Antibody Fv design against a bacterial DUF5615 protein

The target is a bacterial DUF5615 domain-containing protein, and the sequence used may be one domain of it. The binder is an antibody Fv, with each chain numbered sequentially rather than by an antibody scheme.

Target sequence: MKFLADENVPLPSAVLLRHLGWNVRHIAEDCPSEKDSAVMKIARDEERILITFDRDYGELIFKRMLPSPAGIIYLRFEPYYPSEAGEIIAGLIETGKINFMGKFTVIRNDGHIRQRPLPV

Starting Fv: VH: QVQLKQSGAELVRPGASVKLSCKASGYNFTSGFINWLKKRPGQGLEWIARIDPRNGKAYYNENFKDKATLTAEKSSSNVYMQLSSLTSEDSAVYFCARSGDFKDPDLAFTLIVWGTGTTVTVSS VL: DIVMTQSQKFMSTSGGDRVSITCKTSQNVLNFVAWFQQKPGQSPKLLIYSNTNRYTGVSDRFTGSGSGTEFIFTISYAQSEDLADYFCHQSYGAVLTFGAGTKLELK

Here is the predicted structure of the unmutated complex.
């Protein structure tokens, strides 16, 4: 699994995931302030799961029908500390019960998770 | 009073294995990574691996994947590194070092406290 | 792996002077740079983290600066107690890497 962290994801979450053995790229590294559609194109072209706090990616995928990346993780909560998103994602993968590939995944502050298949 | 106390010097034969220890005290053992590093005379430090003491999972530099094995013992706040199939190139000082709290945005990614070092000498 | 290059292996000081050590990186490491001091027979000590922040108890004579792929460690007023090896380090990548070090010597 390869990830792309959106600009709104704190760098400590991306670096923590990297130190936990995942291939993670962060938008701020090369392309700060990119539009959501450009961010999705990068994720798609590099076959990465996009991590974001931005609600608008659902519209781009399901309403505007833009081509899908390898997956989308929409974090719908206020993080308590900068690496929290990284820890939550790592913990979910370690359970072996969640597969982010091909899915639009919504993670809420109460720990509730919803997944919806991405369109082909 | 955060301390990482390392085991004593080792004199070993080529082909043998050695197990080095690093005892953590003065902080929450599971709050951050423990790293192992190698220092040879005239060379820079090499990062060997890190271990997450919460679950005992270790992450290795590819150059050391077949050389080093890290384990953690939560009950005693110990981290161990076993070095296998020793050669003269393994003669070095080995350090353990802790990173800061995983929740700290800056210190989680810094080697904030270092152990005293363990000298390993592989006799020819 | 991200290469950290300290081109100066040795630096000399007469005491009281400003000393600057440069560390170049093979790629952008953002602010994930630290500087360490190591005296003979001792463990490394953290001086600077996140490029510019002094660790607890570190003298304000020590500063870190730079960005992108070039980072600078400065001792504003070198003292005899500062005679040591100094090395940079990055934690941006999965593999931690270090500069080879710069030995500050008395001239």
């Amino acid at each position: 699994m390869k990830f792309l962290a959106d600009e709104n994801v704190p760098l400590p979450s991306a670096v923590l995931l990297r130190h936990l053995g995942w291939n993670v790229r962060h938008i701020a590294e090369d392309c700060p302030s990119e539009k959501d559609s450009a961010v999705m194109k990068i994720a798609r072209d590099e076959e990465r799961i996009l991590i974001t706090f931005d609600r608008d990616y659902g519209e781009l995928i399901f309403k505007r029908m833009l081509p899908s990346p390898a997956g989308i993780i929409y974090l719908r909560f206020e993080p308590y500390y900068p690496s929290e998103a990284g820890e939550i994602i790592a913990g979910l993968i370690e359970t072996g019960k969640i597969n982010f590939m091909g899915k639009f995944t919504v993670i809420r502050n109460d720990g509730h998770i919803r997944q919806r298949p991405l369109p082909v | 009073q955060v301390q990482l106390k390392q085991s004593g010097a080792e004199l070993v034969r080529p082909g043998a294995s050695v197990k080095l220890s690093c005892k953590a005290s003065g902080y929450n053992f599971t709050s951050g990574f423990i790293n192992w590093l190698k220092k040879r005379p005239g060379q820079g430090l090499e990062w060997i691996a890190r271990i997450d003491p919460r679950n005992g999972k270790a992450y290795y530099n590819e150059n050391f994947k077949d050389k080093a094995t890290l384990t953690a013992e939560k009950s005693s706040s110990n981290v161990y590194m076993q070095l296998s199939s020793l050669t003269s190139e393994d003669s070095a000082v080995y350090f353990c070092a802790r990173s800061g709290d995983f929740k700290d945005p800056d210190l989680a990614f810094t080697l904030i406290v270092w152990g005293t070092g363990t000298t390993v000498t592989v006799s020819s | 792996d991200i290469v950290m290059t300290q081109s100066q292996k040795f630096m000399s000081t007469s005491g009281g002077d400003r000393v600057s050590i440069t560390c170049k990186t093979s790629q952008n490491v953002l602010n994930f740079v630290a500087w360490f001091q190591q005296k003979p027979g001792q463990s490394p000590k953290l001086l600077i983290y996140s490029n510019t922040n002094r660790y607890t108890g570190v003298s304000d004579r020590f500063t870190g600066s730079g960005s992108g792929t070039e980072f600078i460690f400065t001792i504003s007023y070198a003292q005899s107690e500062d005679l040591a090896d100094y090395f940079c380090h990055q934690s941006y990548g999965a593999v931690l890497t270090f500069g080879a070090g710069t030995k500050l010597e008395l001239k």

The site centers on a largely hydrophobic helical stretch of the target, from Leu11 to Leu20, that also carries Arg18 and His19. Around it lie Gly21, Ala28, Glu29, the loop residues Tyr81 and Pro82, and the helical residues Ser83, Glu87 and Glu94.

All structures and binding effects here are predicted from modelled interfaces, not measured. Each candidate is made from, and compared with, the incumbent, meaning the best design so far.

Candidate 1. The predicted affinity conferred by heavy-chain Lys103Tyr + Phe109Leu trails far behind that of the incumbent. Both positions are in CDR-H3, where Lys103 lies against target Tyr81 and Phe109 covers target Pro12, Val15 and Leu16. The variant cannot be placed reliably on the target, so its contacts are unknown, and this pair alone does not show which edit is responsible.

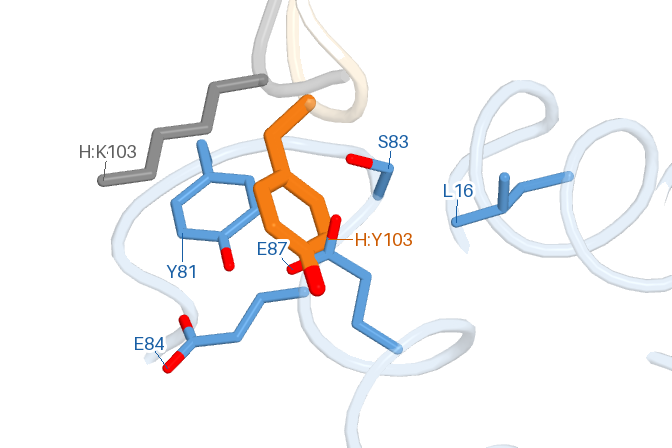
Heavy-chain Lys103Tyr, overlaid on the earlier pose near target Tyr81, Ser83 and Glu87, with the old side chain gray, the new one orange and target residues blue. Here and below, any dashes link polar atoms that lie close in one sampled model; a bond that most other predictions lack is treated as absent in the text.

Candidate 2. Against the incumbent, the heavy-chain Phe109Leu variant loses heavily on predicted affinity. Again no dependable pose emerges, so this edit is enough for a large loss without any change at heavy-chain 103. Leucine is still hydrophobic, but it probably lacks the broad, flat surface with which phenylalanine spans target Pro12, Val15 and Leu16.

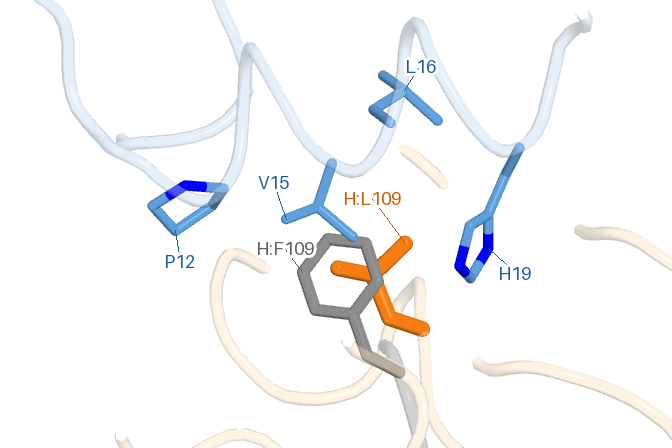
Heavy-chain Phe109Leu with target Pro12, Val15, Leu16 and His19.

Candidate 3. Heavy-chain Phe33Leu + light-chain Tyr92His leaves predicted affinity about where it was. In CDR-H1, Phe33 rests on target Leu16, His19 and Leu20, whereas leucine only grazes the last two. In CDR-L3, histidine keeps the hydrogen bond to target Glu29 but gives up the tyrosine's packing and its backbone hydrogen bond to target Arg18. Heavy-chain Pro105 picks up target Pro12, and heavy-chain Arg54 loses its salt bridge to target Glu87. The thinner contacts do not explain the tie, and the incumbent stays.

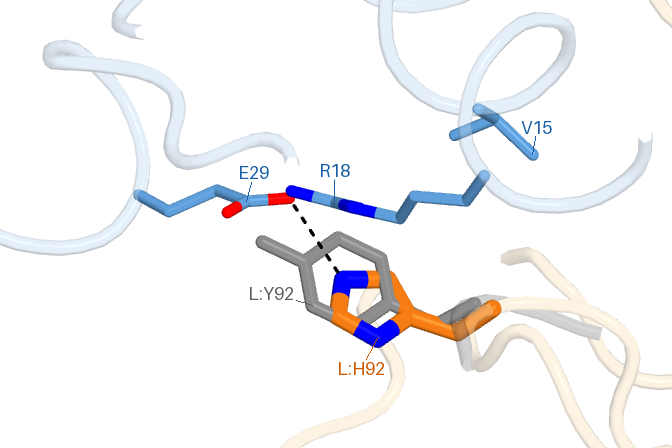
Light-chain Tyr92His with target Val15, Arg18 and Glu29.

Candidate 4. The predicted affinity conferred by light-chain Leu30Tyr exceeds that of the incumbent. This CDR-L1 position keeps its contact with target Leu11 and adds a hydrogen bond to the backbone of target Ala28, so the longer aromatic side chain probably helps by reaching both. Target Pro12 gains contacts with heavy-chain Pro105 and light-chain Phe32, and heavy-chain Lys103 gains a backbone hydrogen bond with target Glu87. The heavy-chain Arg54 salt bridge drops out, as does some packing against target Leu16 and Arg18. The edit is carried forward.

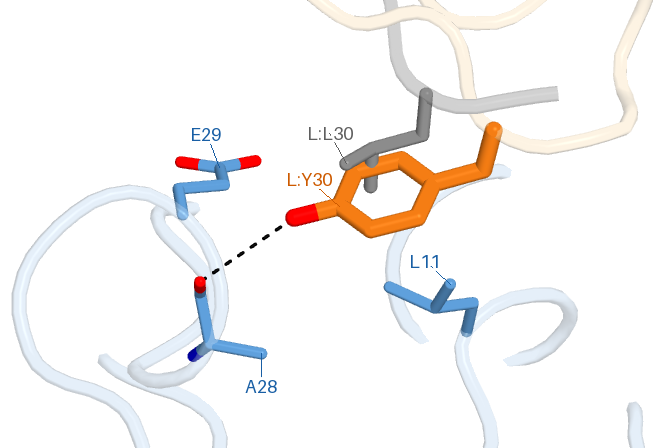
Light-chain Leu30Tyr with target Leu11, Ala28 and Glu29.

Candidate 5. Against the incumbent, the heavy-chain Lys103Gln + Phe109Val variant loses by a wide margin on predicted affinity. Glutamine keeps the contacts with target Tyr81 and Glu87 and adds a backbone hydrogen bond with target Ser83. Valine still meets target Val15 and His19 but no longer reaches Pro12 or Leu16. Light-chain Tyr92 also loses its backbone hydrogen bond to target Arg18. The edits are not separated, but candidate 2 makes the smaller side chain at heavy-chain 109 the likelier cause.

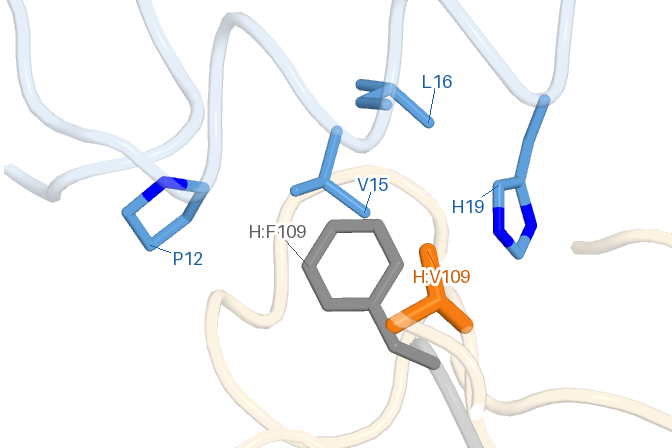
Heavy-chain Phe109Val with target Pro12, Val15, Leu16 and His19.

Candidate 6. With heavy-chain Arg54Ser, predicted affinity for the target worsens sharply. In the incumbent this CDR-H2 arginine only brushes target Leu20, yet the serine variant has no trustworthy pose. The contacts do not account for so large a loss. One possibility is that a long, positive side chain suits the acidic neighborhood of target Glu87 and Glu94 even without a fixed salt bridge.

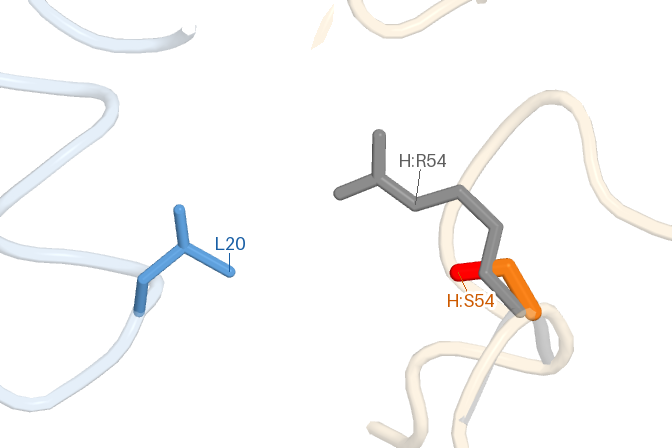
Heavy-chain Arg54Ser, overlaid on the earlier pose, with target Leu20.

Candidate 7. Heavy-chain Asp52Tyr + Ala108Pro confers a predicted affinity above that of the incumbent. Tyr52 in CDR-H2 is as marginal against target Leu20 as the aspartate was. Pro108 in CDR-H3 just reaches target Ser83, where alanine had no steady contact. Heavy-chain Phe33 and Phe102 now press on target Leu16, and heavy-chain Arg54 pairs with target Glu94 as the Asn55 hydrogen bond to it disappears. Heavy-chain Lys103 and Pro105 lose their contacts with target Glu87 and Pro12, respectively. Removing a negative charge near a hydrophobic and acidic surface may help, as may stiffening CDR-H3, but neither edit is tested alone. Both are carried forward.

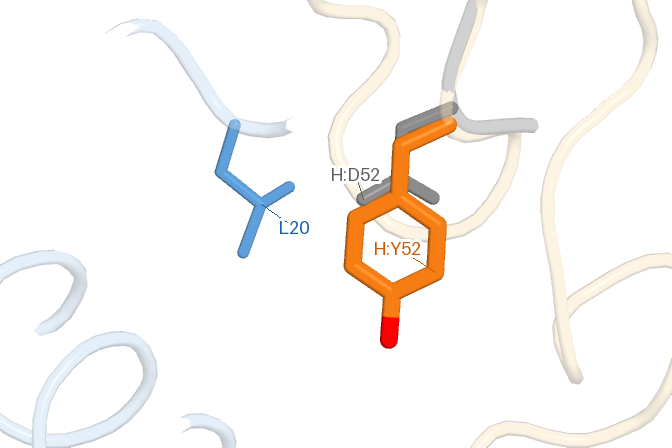
Heavy-chain Asp52Tyr with target Leu20.

Candidate 8. Against the incumbent, the heavy-chain Tyr59Ile + light-chain Phe32Val variant loses on predicted affinity. Isoleucine in CDR-H2 preserves the packing against target Leu20 and Gly21. In CDR-L1, Phe32 covers target Leu11, Pro12 and Val15, while valine only skims Leu11. Light-chain Tyr30 loses its hydrogen bond to target Ala28 and Tyr92 its contact with target Val15, though heavy-chain Lys57 gains a hydrogen bond to the backbone of target Leu20. The uncovered hydrophobic surface suggests that the light-chain edit matters more, but no variant isolates it.

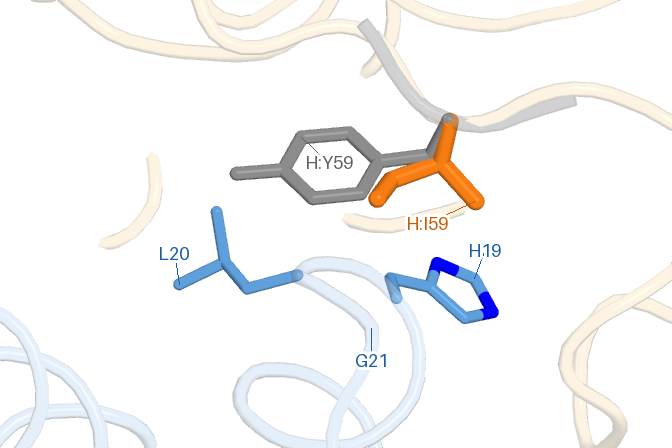
Heavy-chain Tyr59Ile with target His19, Leu20 and Gly21.

Candidate 9. After heavy-chain Phe33Tyr + Phe109Tyr, predicted affinity for the target is much lower. No convincing pose is found. In the incumbent, both rings lie on target Leu16 and His19, with Phe33 extending to Leu20 and Phe109 to Pro12 and Val15. Each edit adds only a hydroxyl, which may be crowded or lack a hydrogen-bond partner on this mostly nonpolar surface. Either or both could be responsible.

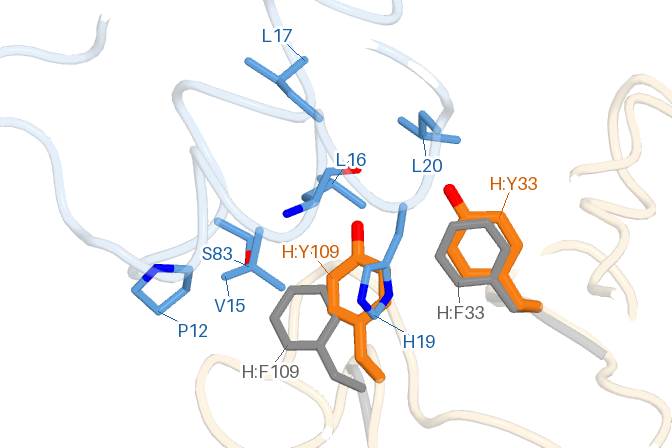
Heavy-chain Phe33Tyr + Phe109Tyr, overlaid on the earlier pose, with target Pro12, Val15, Leu16, His19 and Leu20.

Candidate 10. The predicted affinity conferred by heavy-chain Phe33Thr + light-chain Ser91Arg falls far short of the incumbent's. The small, polar threonine makes no lasting contact where phenylalanine covered target Leu16, His19 and Leu20. Arg91 in CDR-L3 keeps the backbone hydrogen bond to target His19, but neighboring Tyr92 loses its own to target Arg18. Both the lost packing and the added bulk and charge could contribute.

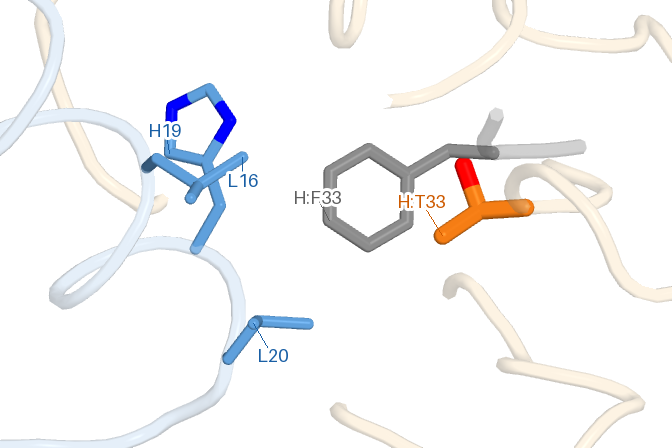
Heavy-chain Phe33Thr with target Leu16, His19 and Leu20.

Candidate 11. Against the incumbent, the heavy-chain Phe33Leu + Tyr52Leu variant loses on predicted affinity. The Fv adopts a different pose, with Leu33 on target Tyr80 and Leu52 on target Glu78 and Tyr80, away from their former partners around Leu20. Phe33Leu was part of a tie in candidate 3, so it is not always costly. Removing both neighboring rings may leave too little to hold the original pose.

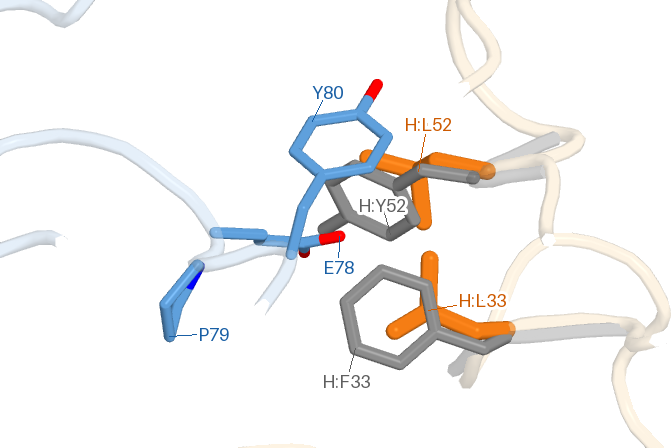
Heavy-chain Phe33Leu + Tyr52Leu with target Glu78, Pro79 and Tyr80, the old binder overlaid on the new pose.

Candidate 12. Heavy-chain Phe33His + light-chain Gly93Thr greatly worsens predicted affinity for the target. The pose changes here too. His33 leaves target Leu16, His19 and Leu20 and only grazes Pro79 and Tyr80. In CDR-L3, the backbone hydrogen bond from position 93 to target His19 gives way to a faint contact with Pro82. A polar ring may suit the leucines poorly, and a branched residue may not fit where glycine did, but the two effects cannot be told apart.

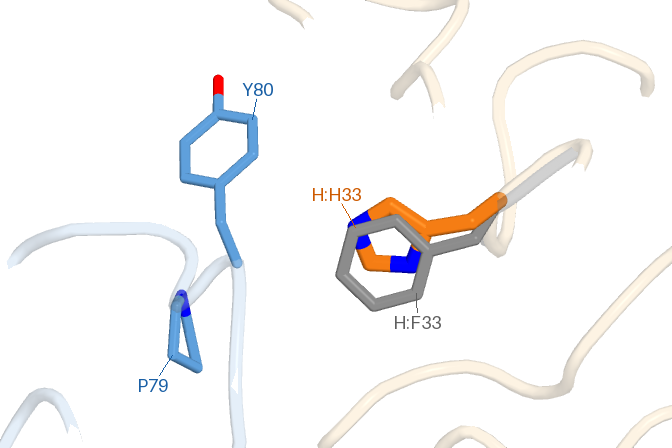
Heavy-chain Phe33His with target Pro79 and Tyr80, the old binder overlaid on the new pose.

Candidate 13. The predicted affinity conferred by light-chain Tyr30Phe + Leu96Ile exceeds that of the incumbent. Phe30 gives up the hydrogen bond to target Ala28 and instead lies against Leu11, Ala28 and Glu29. Ile96 in CDR-L3 makes no steady contact, where leucine brushed target His19. Light-chain Tyr92 regains its packing against target Arg18, and at target Glu94 the heavy-chain Asn55 hydrogen bond replaces the Arg54 salt bridge. Neither edit can take sole credit, but the result suggests that the ring at light-chain 30 matters more than the hydroxyl. Both edits are carried forward.

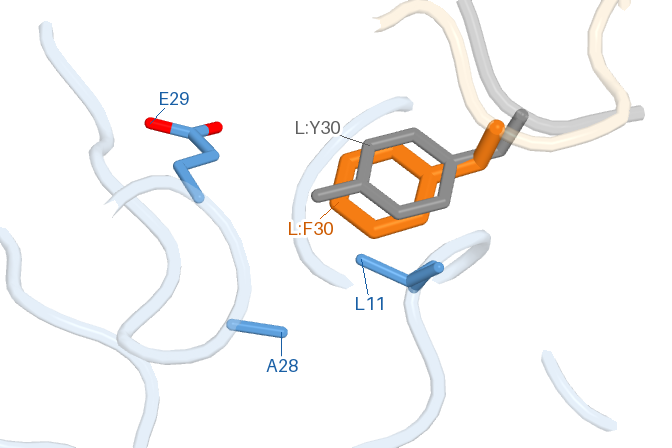
Light-chain Tyr30Phe with target Leu11, Ala28 and Glu29.

Candidate 14. Against the incumbent, the heavy-chain Arg50Val variant loses heavily on predicted affinity. This CDR-H2 arginine lies against target His19 and hydrogen-bonds to both its backbone and its side chain. Valine is short and cannot form side-chain hydrogen bonds, and the Fv moves to another pose in which it scarcely reaches target Tyr80. The arginine's hold on His19 probably anchors the original pose.

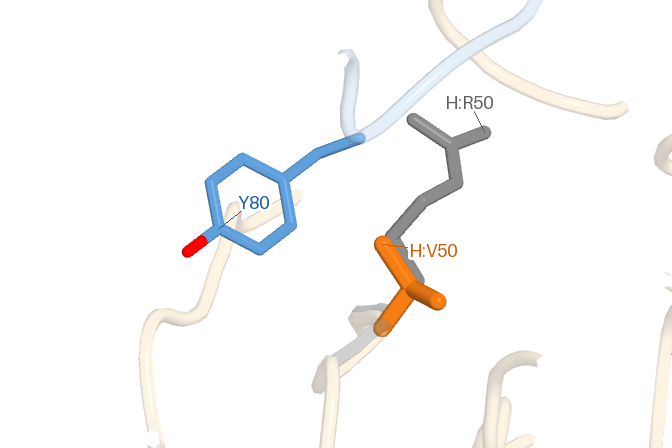
Heavy-chain Arg50Val with target Tyr80, the old binder overlaid on the new pose.

The best design overall is candidate 13, which differs from the start by heavy-chain Asp52Tyr + Ala108Pro and light-chain Leu30Phe + Leu96Ile. Its predicted affinity is far above that of the starting Fv, and its interface is modelled with confidence.

Final Fv: VH: QVQLKQSGAELVRPGASVKLSCKASGYNFTSGFINWLKKRPGQGLEWIARIYPRNGKAYYNENFKDKATLTAEKSSSNVYMQLSSLTSEDSAVYFCARSGDFKDPDLPFTLIVWGTGTTVTVSS VL: DIVMTQSQKFMSTSGGDRVSITCKTSQNVFNFVAWFQQKPGQSPKLLIYSNTNRYTGVSDRFTGSGSGTEFIFTISYAQSEDLADYFCHQSYGAVITFGAGTKLELK

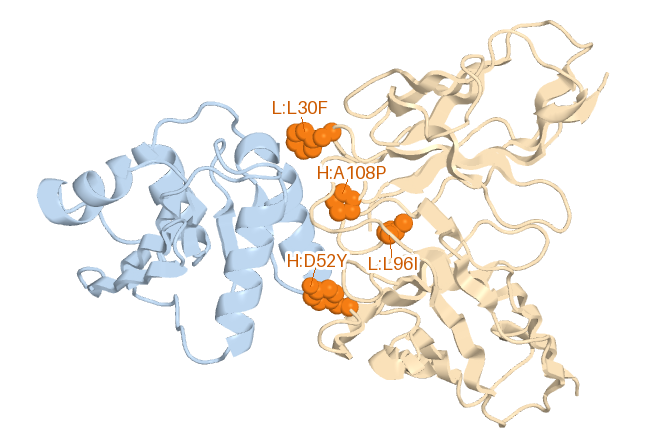
The whole final complex, with the target pale blue, the binder pale orange and the side chains that differ from the start as orange spheres.

The predictions favor a binder that covers the target's hydrophobic helix with aromatic rings. The clearest case is phenylalanine at heavy-chain 109, over target Pro12, Val15, Leu16 and His19. Paired edits also support phenylalanine at heavy-chain 33 and light-chain 32, and a ring at light-chain 30 that reaches from target Leu11 to Ala28.

Target His19 is the polar center of the site, held by heavy-chain Arg50 and the backbones of light-chain Ser91 and Gly93. Beside it, light-chain Tyr92 engages target Arg18 and Glu29, and histidine there appears tolerable. The predictions also favor arginine over serine at heavy-chain 54 despite its shifting contacts, and they favor heavy-chain Tyr52 and Pro108 as a pair.

The changes they disfavor are shortening either arginine, shrinking heavy-chain Phe109 and, with less certainty, shrinking light-chain Phe32 or putting polar groups at heavy-chain 33 and 109.